Editing an antibody Fv against an Enterococcus faecalis DUF5067 protein

The target is a DUF5067 domain-containing protein from Enterococcus faecalis: MTVPDGVLKITEFQKGTSFDGKPIFYVLFDLTNNTKEAQDVQMLYSSFVSVSQNTGDTTEDLTYGIVNDSPIKDRIDMLNKKVNPGATVQAAYPYEFADETKPVTFTFRDSMFSMGDPIAVEEITIK

Starting Fv, numbered sequentially along each chain: VH: EVQLVESGGGLVQPGGSLRLSCAASGYTLGDFDIHWVRQAPGKGLEWIGGIDPKYGETIFSPKFKGRFTISADTSKNTAYLQMNSLRAEDTAVYYCARSPHSRLFPYWGQGTLVTVSS VL: DIQMTQSPSSLSASVGDRVTITCRASSSIFDGYLHWYQQKPGKAPKLLIYSTSKVPSGVPSRFSGSRSGTDFTLTISSLQPEDFATYYCQQSFSGVTFGQGTKVEIK

A model of the two together, with the target as the first chain:
Amino acid sequence: MTVPDGVLKITEFQKGTSFDGKPIFYVLFDLTNNTKEAQDVQMLYSSFVSVSQNTGDTTEDLTYGIVNDSPIKDRIDMLNKKVNPGATVQAAYPYEFADETKPVTFTFRDSMFSMGDPIAVEEITIK
Amino acid sequence: EVQLVESGGGLVQPGGSLRLSCAASGYTLGDFDIHWVRQAPGKGLEWIGGIDPKYGETIFSPKFKGRFTISADTSKNTAYLQMNSLRAEDTAVYYCARSPHSRLFPYWGQGTLVTVSS
Amino acid sequence: DIQMTQSPSSLSASVGDRVTITCRASSSIFDGYLHWYQQKPGKAPKLLIYSTSKVPSGVPSRFSGSRSGTDFTLTISSLQPEDFATYYCQQSFSGVTFGQGTKVEIK
Repeated sequence: MTVPDGVLKITEFQKGTSFDGKPIFYVLFDLTNNTKEAQDVQMLYSSFVSVSQNTGDTTEDLTYGIVNDSPIKDRIDMLNKKVNPGATVQAAYPYEFADETKPVTFTFRDSMFSMGDPIAVEEITIK
Repeated sequence: EVQLVESGGGLVQPGGSLRLSCAASGYTLGDFDIHWVRQAPGKGLEWIGGIDPKYGETIFSPKFKGRFTISADTSKNTAYLQMNSLRAEDTAVYYCARSPHSRLFPYWGQGTLVTVSS
Repeated sequence: DIQMTQSPSSLSASVGDRVTITCRASSSIFDGYLHWYQQKPGKAPKLLIYSTSKVPSGVPSRFSGSRSGTDFTLTISSLQPEDFATYYCQQSFSGVTFGQGTKVEIK
């Protein structure tokens, strides 16, 4: 996905567990900052992507999944850093499932400050 | 069982230095971040900073950058807070806390009291 | 740089009352980055709520969390004598900032 402020490429999904034993999935991605200033990685990522699940009666927005140790710790730690203008970083965003048995909806936007419709909506089953 | 035990608190003169220890047990120190949080008597919680003990990377609240340093010795399963140029307003209970990767603090030590007084 | 402002600074309530504590962020933060702690006198803080509304194992179900915009709310549905404590919100979105605390006293 390429938008004026950056490039987001989702490369992989992985499963895990939260610090409290709840089911988690990771979104592994490459993120390019095309703005003129260093940007907080997790803020820039979240400006392009929101994630939800339909639980039957409601749509639940998924939140950052809090994990303990992970083989992809370096990618998760990248969320706490800034990406310089023109640079690309490799990161991962953990989410806590609302329902592990159901698909996950990814909603993509060109900015969190955009008042328009999403640029893409994808429903994905995390295996 | 995960435990964190702070030590090294006590009375110190203004302008002095003190090193606090955070001894971890029940897990390997290098696997999680350690943060320091303080609480002046009758006051709220104040974050100082943290360390990734495996790589030695530190972060600090802007208020404490320069006067305080954080280190870790993974061979002793212990993190440290070095405090320099201490002032009366540094009088507080100092806690260490273990964090997963989200700066959430599910595990805290009991705290150690530092009193800065003439 | 995100300030967390709690209200009220203190309150008194009776056992069985519904108690709400509000924490306002100075700028927008995502749900995954707002947490609540309970602290009793002479003790370390205890994690009570994480990610705005999620309850850790071992925390009673009378504790819940929610948000409206930049206002985050901790609710105790039926206050118990053991809930006498000071409550702190904490953001983890940009560094770490605690609210100034809310002291809950039982009448």

Nothing here was measured, and all structures and outcomes are computed predictions.

Round 1. The edits are VH Y55W/L104E. Y55, in CDR-H2, grazes target D74, while L104, in CDR-H3, packs against target F19 and I66. The variant ranks lower than the starting design, which remains the running best. The model cannot place it confidently. A carboxylate beside two hydrophobic residues is a plausible cost, though the larger tryptophan may contribute.

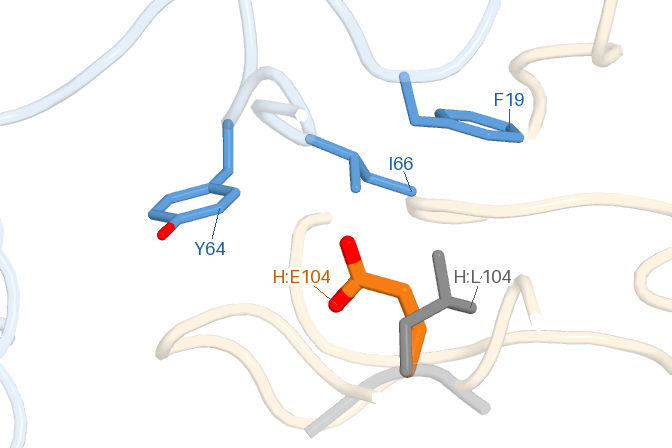
VH L104E near target F19, Y64 and I66, with the old side chain gray, the new one orange and target residues blue. Each close-up shows one of several predicted models, with close polar atoms joined by dashes; a bond that most other predictions lack is treated as absent in the text.

Round 2. VH E57N/VL F30M changes a CDR-H2 salt bridge to target K81 and a CDR-L1 ring resting on target S46. Predicted affinity is lower, and both edits are dropped. No reliable pose emerges. Asparagine gives up the charge and methionine trades a rigid ring for a flexible chain, so either could be responsible.

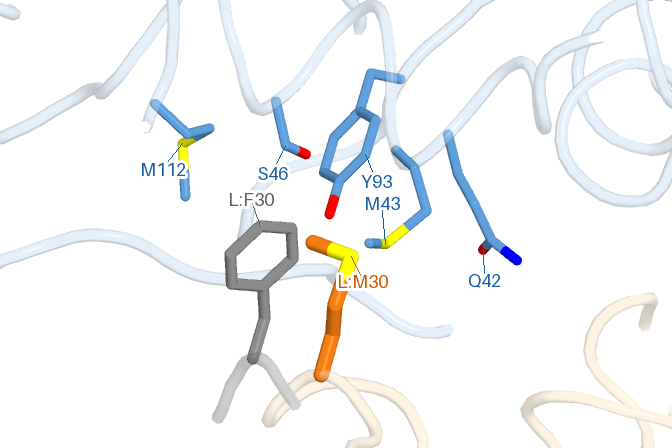
VL F30M with target Q42, M43, S46, Y93 and M112.

Round 3. Next comes VH H101N/VL V55L. H101, in CDR-H3, hydrogen-bonds to target D77 and the N68 backbone and packs against K73 and I76. V55, in CDR-L2, bonds to target K22 through its backbone. The pair ranks higher and becomes the running best. N101 now hydrogen-bonds to target Y64 and the backbone of G65 and V67, packing among Y64, I66, V67 and I76. A compact amide that both donates and accepts seems well suited to this loop's exposed backbone. VL L55 simply keeps the old bond, so N101 is the likelier contributor, although it is not tested alone.

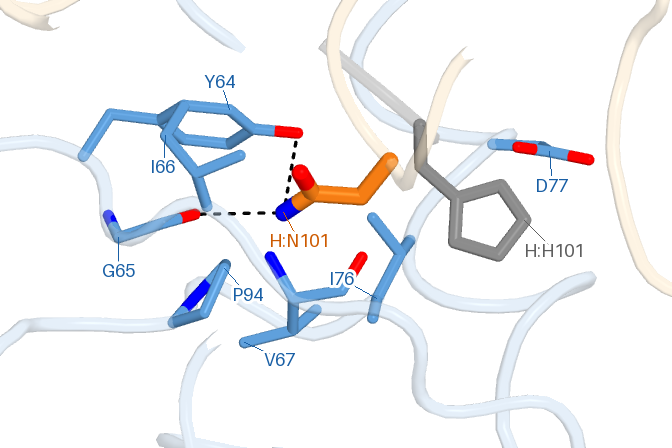
VH H101N with target Y64, G65, I66, V67, I76, D77 and P94.

Round 4. VH L104Y/VL L55Y puts in two tyrosines. At this stage L104 packs only on target I66, and L55 has its backbone bond to target K22. This is expected to reduce affinity sharply, and the running best stands. With no trustworthy pose, crowding by either ring is only a guess.

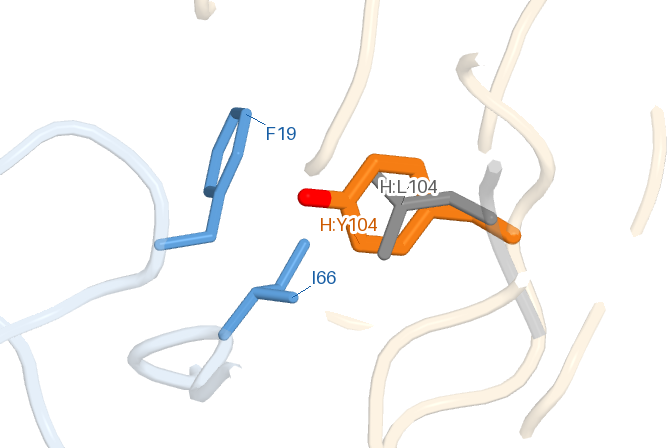
VH L104Y beside target F19 and I66.

Round 5. In VH L104F/VL G32T, the leucine on target I66 changes along with a CDR-L1 glycine that skims target T63 and I66. The design ranks far lower and is set aside. Its placement is uncertain. Phenylalanine keeps VH 104 hydrophobic, so shape may matter there too, but threonine could also strain a loop built around glycine.

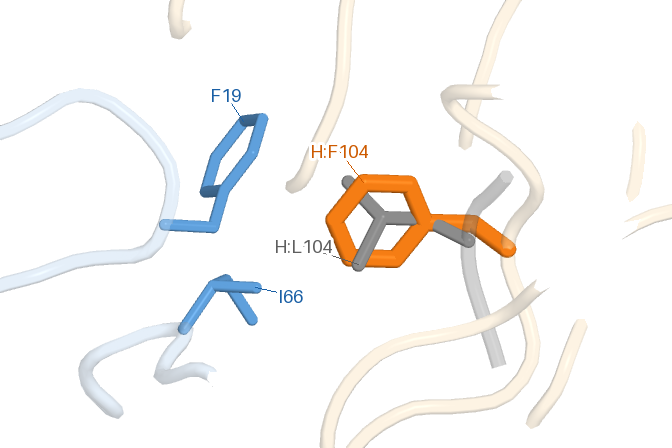
VH L104F beside target F19 and I66.

Round 6. VL Y33V/Y50H replaces two tyrosines. Y33, in CDR-L1, hydrogen-bonds to target Q42 and packs on Q42 and Y64. Framework Y50 packs on target F19 and I66 and hydrogen-bonds to K22 and E96. Predicted affinity is much lower, so both tyrosines stay. The model finds no convincing pose, probably because the smaller replacements cannot supply the same combination of broad packing and polar reach.

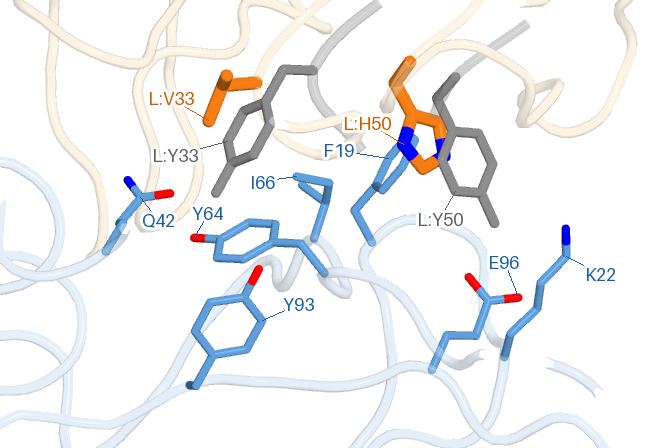
VL Y33V/Y50H with target F19, K22, Q42, Y64, I66, Y93 and E96.

Round 7. The pair is VH P106Q/VL L55G. P106, in CDR-H3, lies against target F19, and L55 bonds to target K22 through its backbone. The variant ranks about level with the running best and is not adopted. Q106 still packs on F19, and G55 keeps the bond. That fits VL 55 contributing through its main chain, which valine, leucine and glycine all provide.

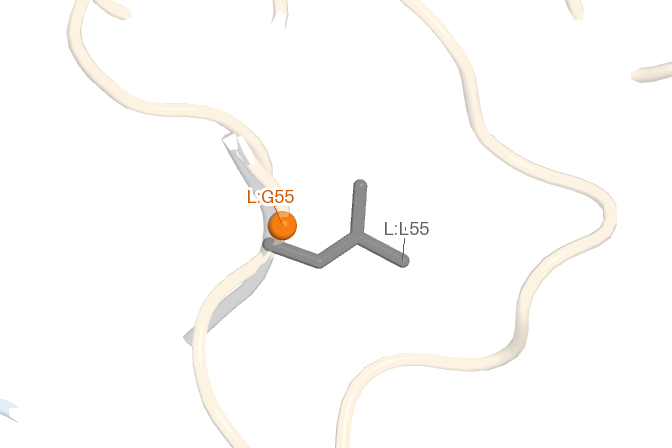
VL L55G, with no target residue near enough to draw.

Round 8. VH L104N/VL F30G alters the leucine on target I66 and the ring that now packs against target M43, S46 and M112. A large drop in affinity is predicted, and neither edit is kept. There is no dependable pose to inspect, but both edits remove nonpolar surface, a likely cost next to isoleucine and methionine.

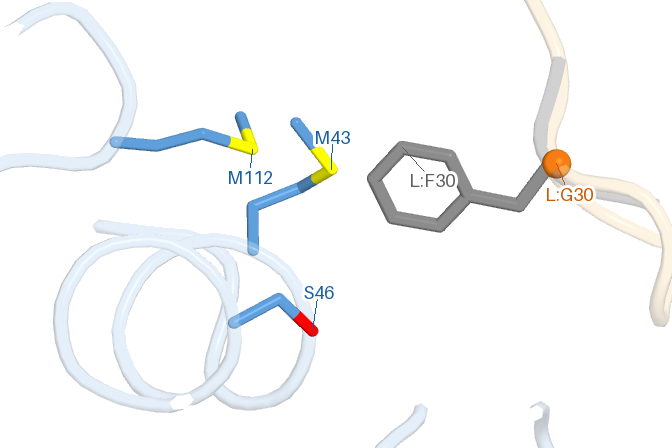
VL F30G, laid onto the earlier design's pose, with target M43, S46 and M112.

Round 9. VH L104E/VL P56R pairs the glutamate edit at the target I66 contact with a change to a CDR-L2 proline that brushes target D20. It ranks far below the running best and is discarded. Again the pose is unresolved. All five variants that replace L104 have ranked lower, which suggests leucine fits particularly well, although each carries a second edit.

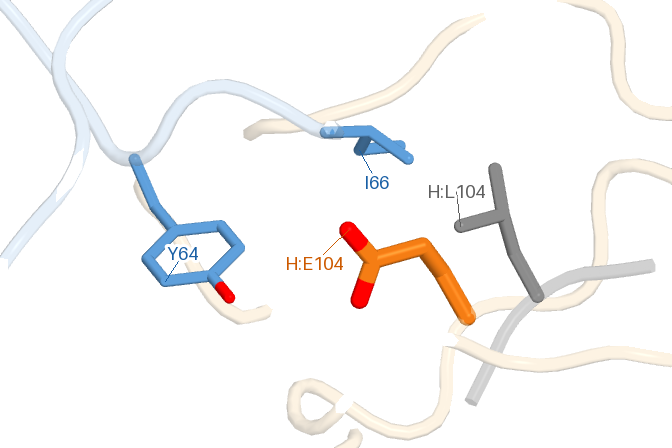
VH L104E beside target Y64 and I66.

Round 10. The edits are VH F32Q/P100L. F32, in CDR-H1, packs on target N68, and P100, in CDR-H3, on target I66. Together they are expected to enhance affinity greatly, giving a new running best. L100 spans target F19, I66 and N68, and VH L104 regains F19, while Q32 only skims target N68, D69, S70 and K73. Leucine's longer reach probably fills out the hydrophobic contact, outweighing some lost contacts between VH N101 and target V67.

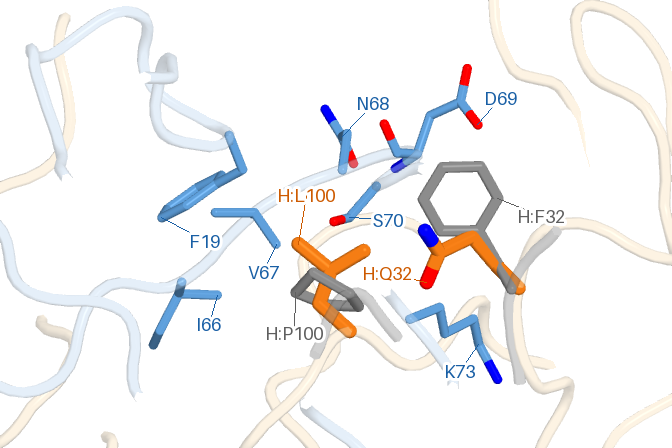
VH F32Q/P100L with target F19, I66, V67, N68, D69, S70 and K73.

Round 11. VH Q32F/S102A reverses the edit at the lightly touching glutamine and changes a CDR-H3 serine packed against target Y64 and I66. Predicted affinity is higher, and both edits carry forward. F32 packs on target N68 again, and A102 keeps the serine's packing. The serine was making no hydrogen bond to the target by this point, so a methyl group may suit the spot better. The result also hints that L100, more than Q32, drove the previous gain.

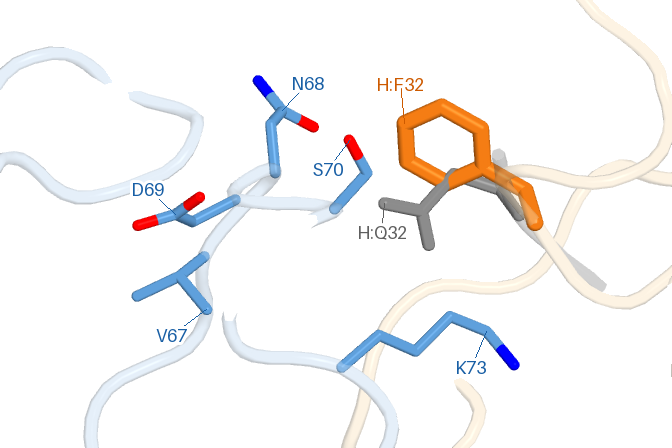
VH Q32F with target V67, N68, D69, S70 and K73.

Round 12. VL F30Y/Y33H changes two CDR-L1 rings. F30 packs on target Q42 and M43, while Y33 hydrogen-bonds to target Q42 and packs on Q42 and Y64. This one ranks lower, leaving the running best in place. Y30 touches Q42 and S46 but loses M43. H33 retains the hydrogen bond and the Y64 contact but no longer packs on Q42. Thinner packing from these more polar rings may explain the drop.

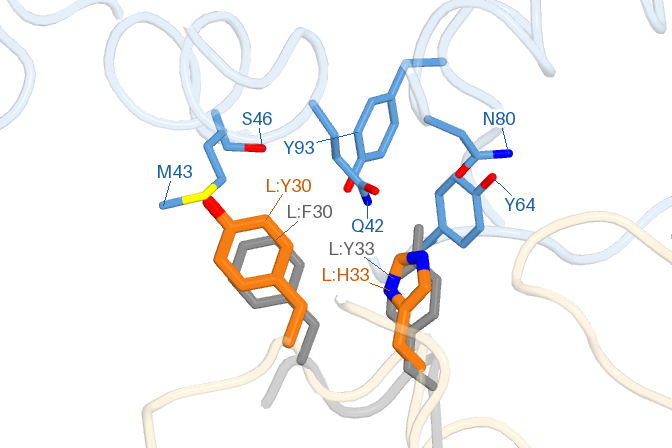
VL F30Y/Y33H with target Q42, M43, S46, Y64, N80 and Y93.

Round 13. Next is VH Y55N/VL P56F. Y55 by now packs against target D74 and hydrogen-bonds to it, whereas P56 hardly reaches target D20. The pair is expected to reduce affinity substantially and is dropped. N55 has no stable target contact, though F56 gains packing on target F19 and D20. Asparagine is probably too short for D74, and losing proline may also unsettle CDR-L2.

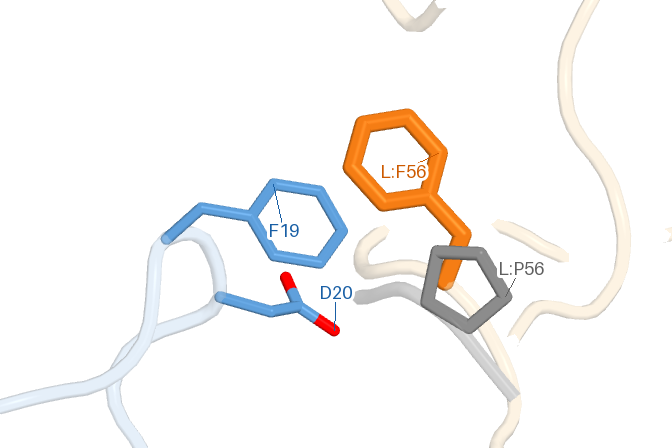
VL P56F beside target F19 and D20.

Round 14. VL S92G/F93Y lies in CDR-L3, where S92 has no lasting target contact and F93 just grazes target M43. The variant ranks higher and takes over as the running best. Y93 hydrogen-bonds to target D40, and VL Y33 gains a bond to target N80. The added hydroxyl is a natural partner for aspartate. G92 makes no steady contact, but could help by letting the loop adjust.

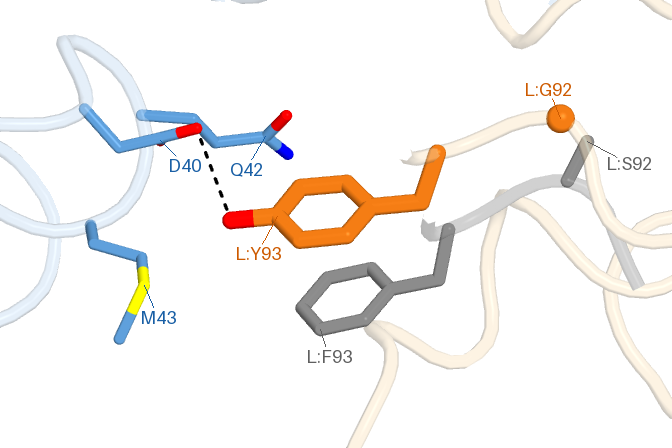
VL S92G/F93Y with target D40, Q42 and M43.

Round 15. VH F32K/VL G32T replaces the ring on target N68 and a glycine lightly touching target Y64 and I66. Predicted affinity is lower, so the running best holds. K32 packs on N68 and bonds to its backbone, and T32 packs on Y64. However, VL Y33 loses its packing on target Y64, and VL F30 loses target S46. Threonine may be displacing its CDR-L1 neighbors, which would also fit round 5, but neither round isolates it.

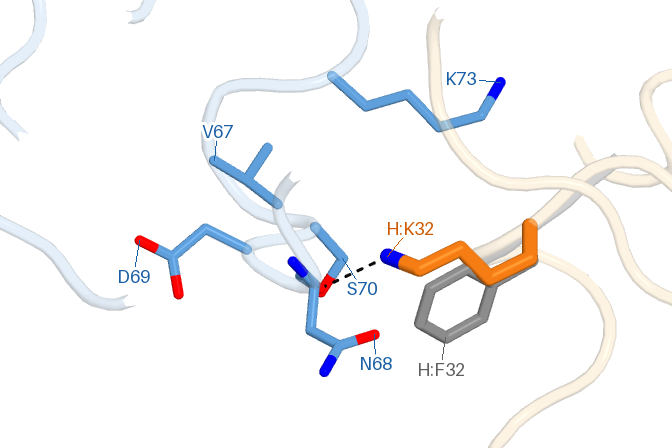
VH F32K with target V67, N68, D69, S70 and K73.

The overall best is the round 14 design, carrying VH P100L/H101N/S102A and VL V55L/S92G/F93Y. It ranks far higher than the start and has a confidently predicted interface: VH: EVQLVESGGGLVQPGGSLRLSCAASGYTLGDFDIHWVRQAPGKGLEWIGGIDPKYGETIFSPKFKGRFTISADTSKNTAYLQMNSLRAEDTAVYYCARSLNARLFPYWGQGTLVTVSS VL: DIQMTQSPSSLSASVGDRVTITCRASSSIFDGYLHWYQQKPGKAPKLLIYSTSKLPSGVPSRFSGSRSGTDFTLTISSLQPEDFATYYCQQGYSGVTFGQGTKVEIK

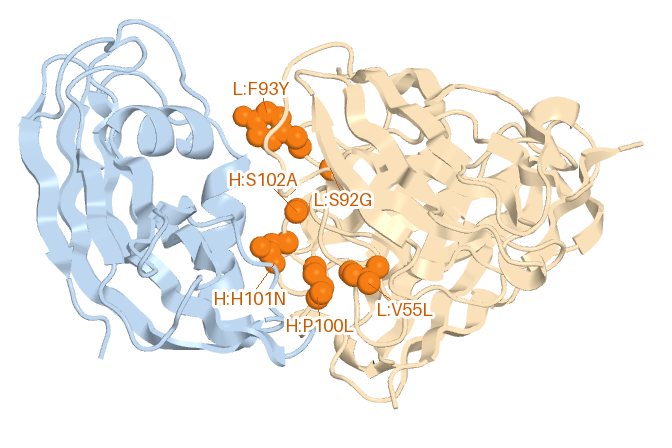
The final complex, with the target pale blue, the binder pale orange and side chains that differ from the start as orange spheres.

The predictions favor a hydrophobic center over target F19 and I66, built from leucines at VH 100 and 104 with VL L47 and Y50. Beside it, they favor a small amide at VH 101 to bond with the target's Y64–V67 loop, and alanine at VH 102 against Y64.

Around that center, the preferred designs use phenylalanine at VH 32 on target N68 and at VL 30 on target Q42, M43 and S46. Tyrosines supply hydrogen bonds: VH 55 to target D74, VL 33 to Q42, Y64 and N80, VL 50 to D20, and VL 93 to D40. Salt bridges join VH D33 and D52 to target K73, and VL K54 to target E96, though no round tests them.

VL 55 and VH 106 appear more forgiving. With the caveat that every edit came in a pair, the predictions argue against charged, polar or aromatic replacements for VH L104, shrinking the contacting aromatics, and putting threonine in place of VL G32.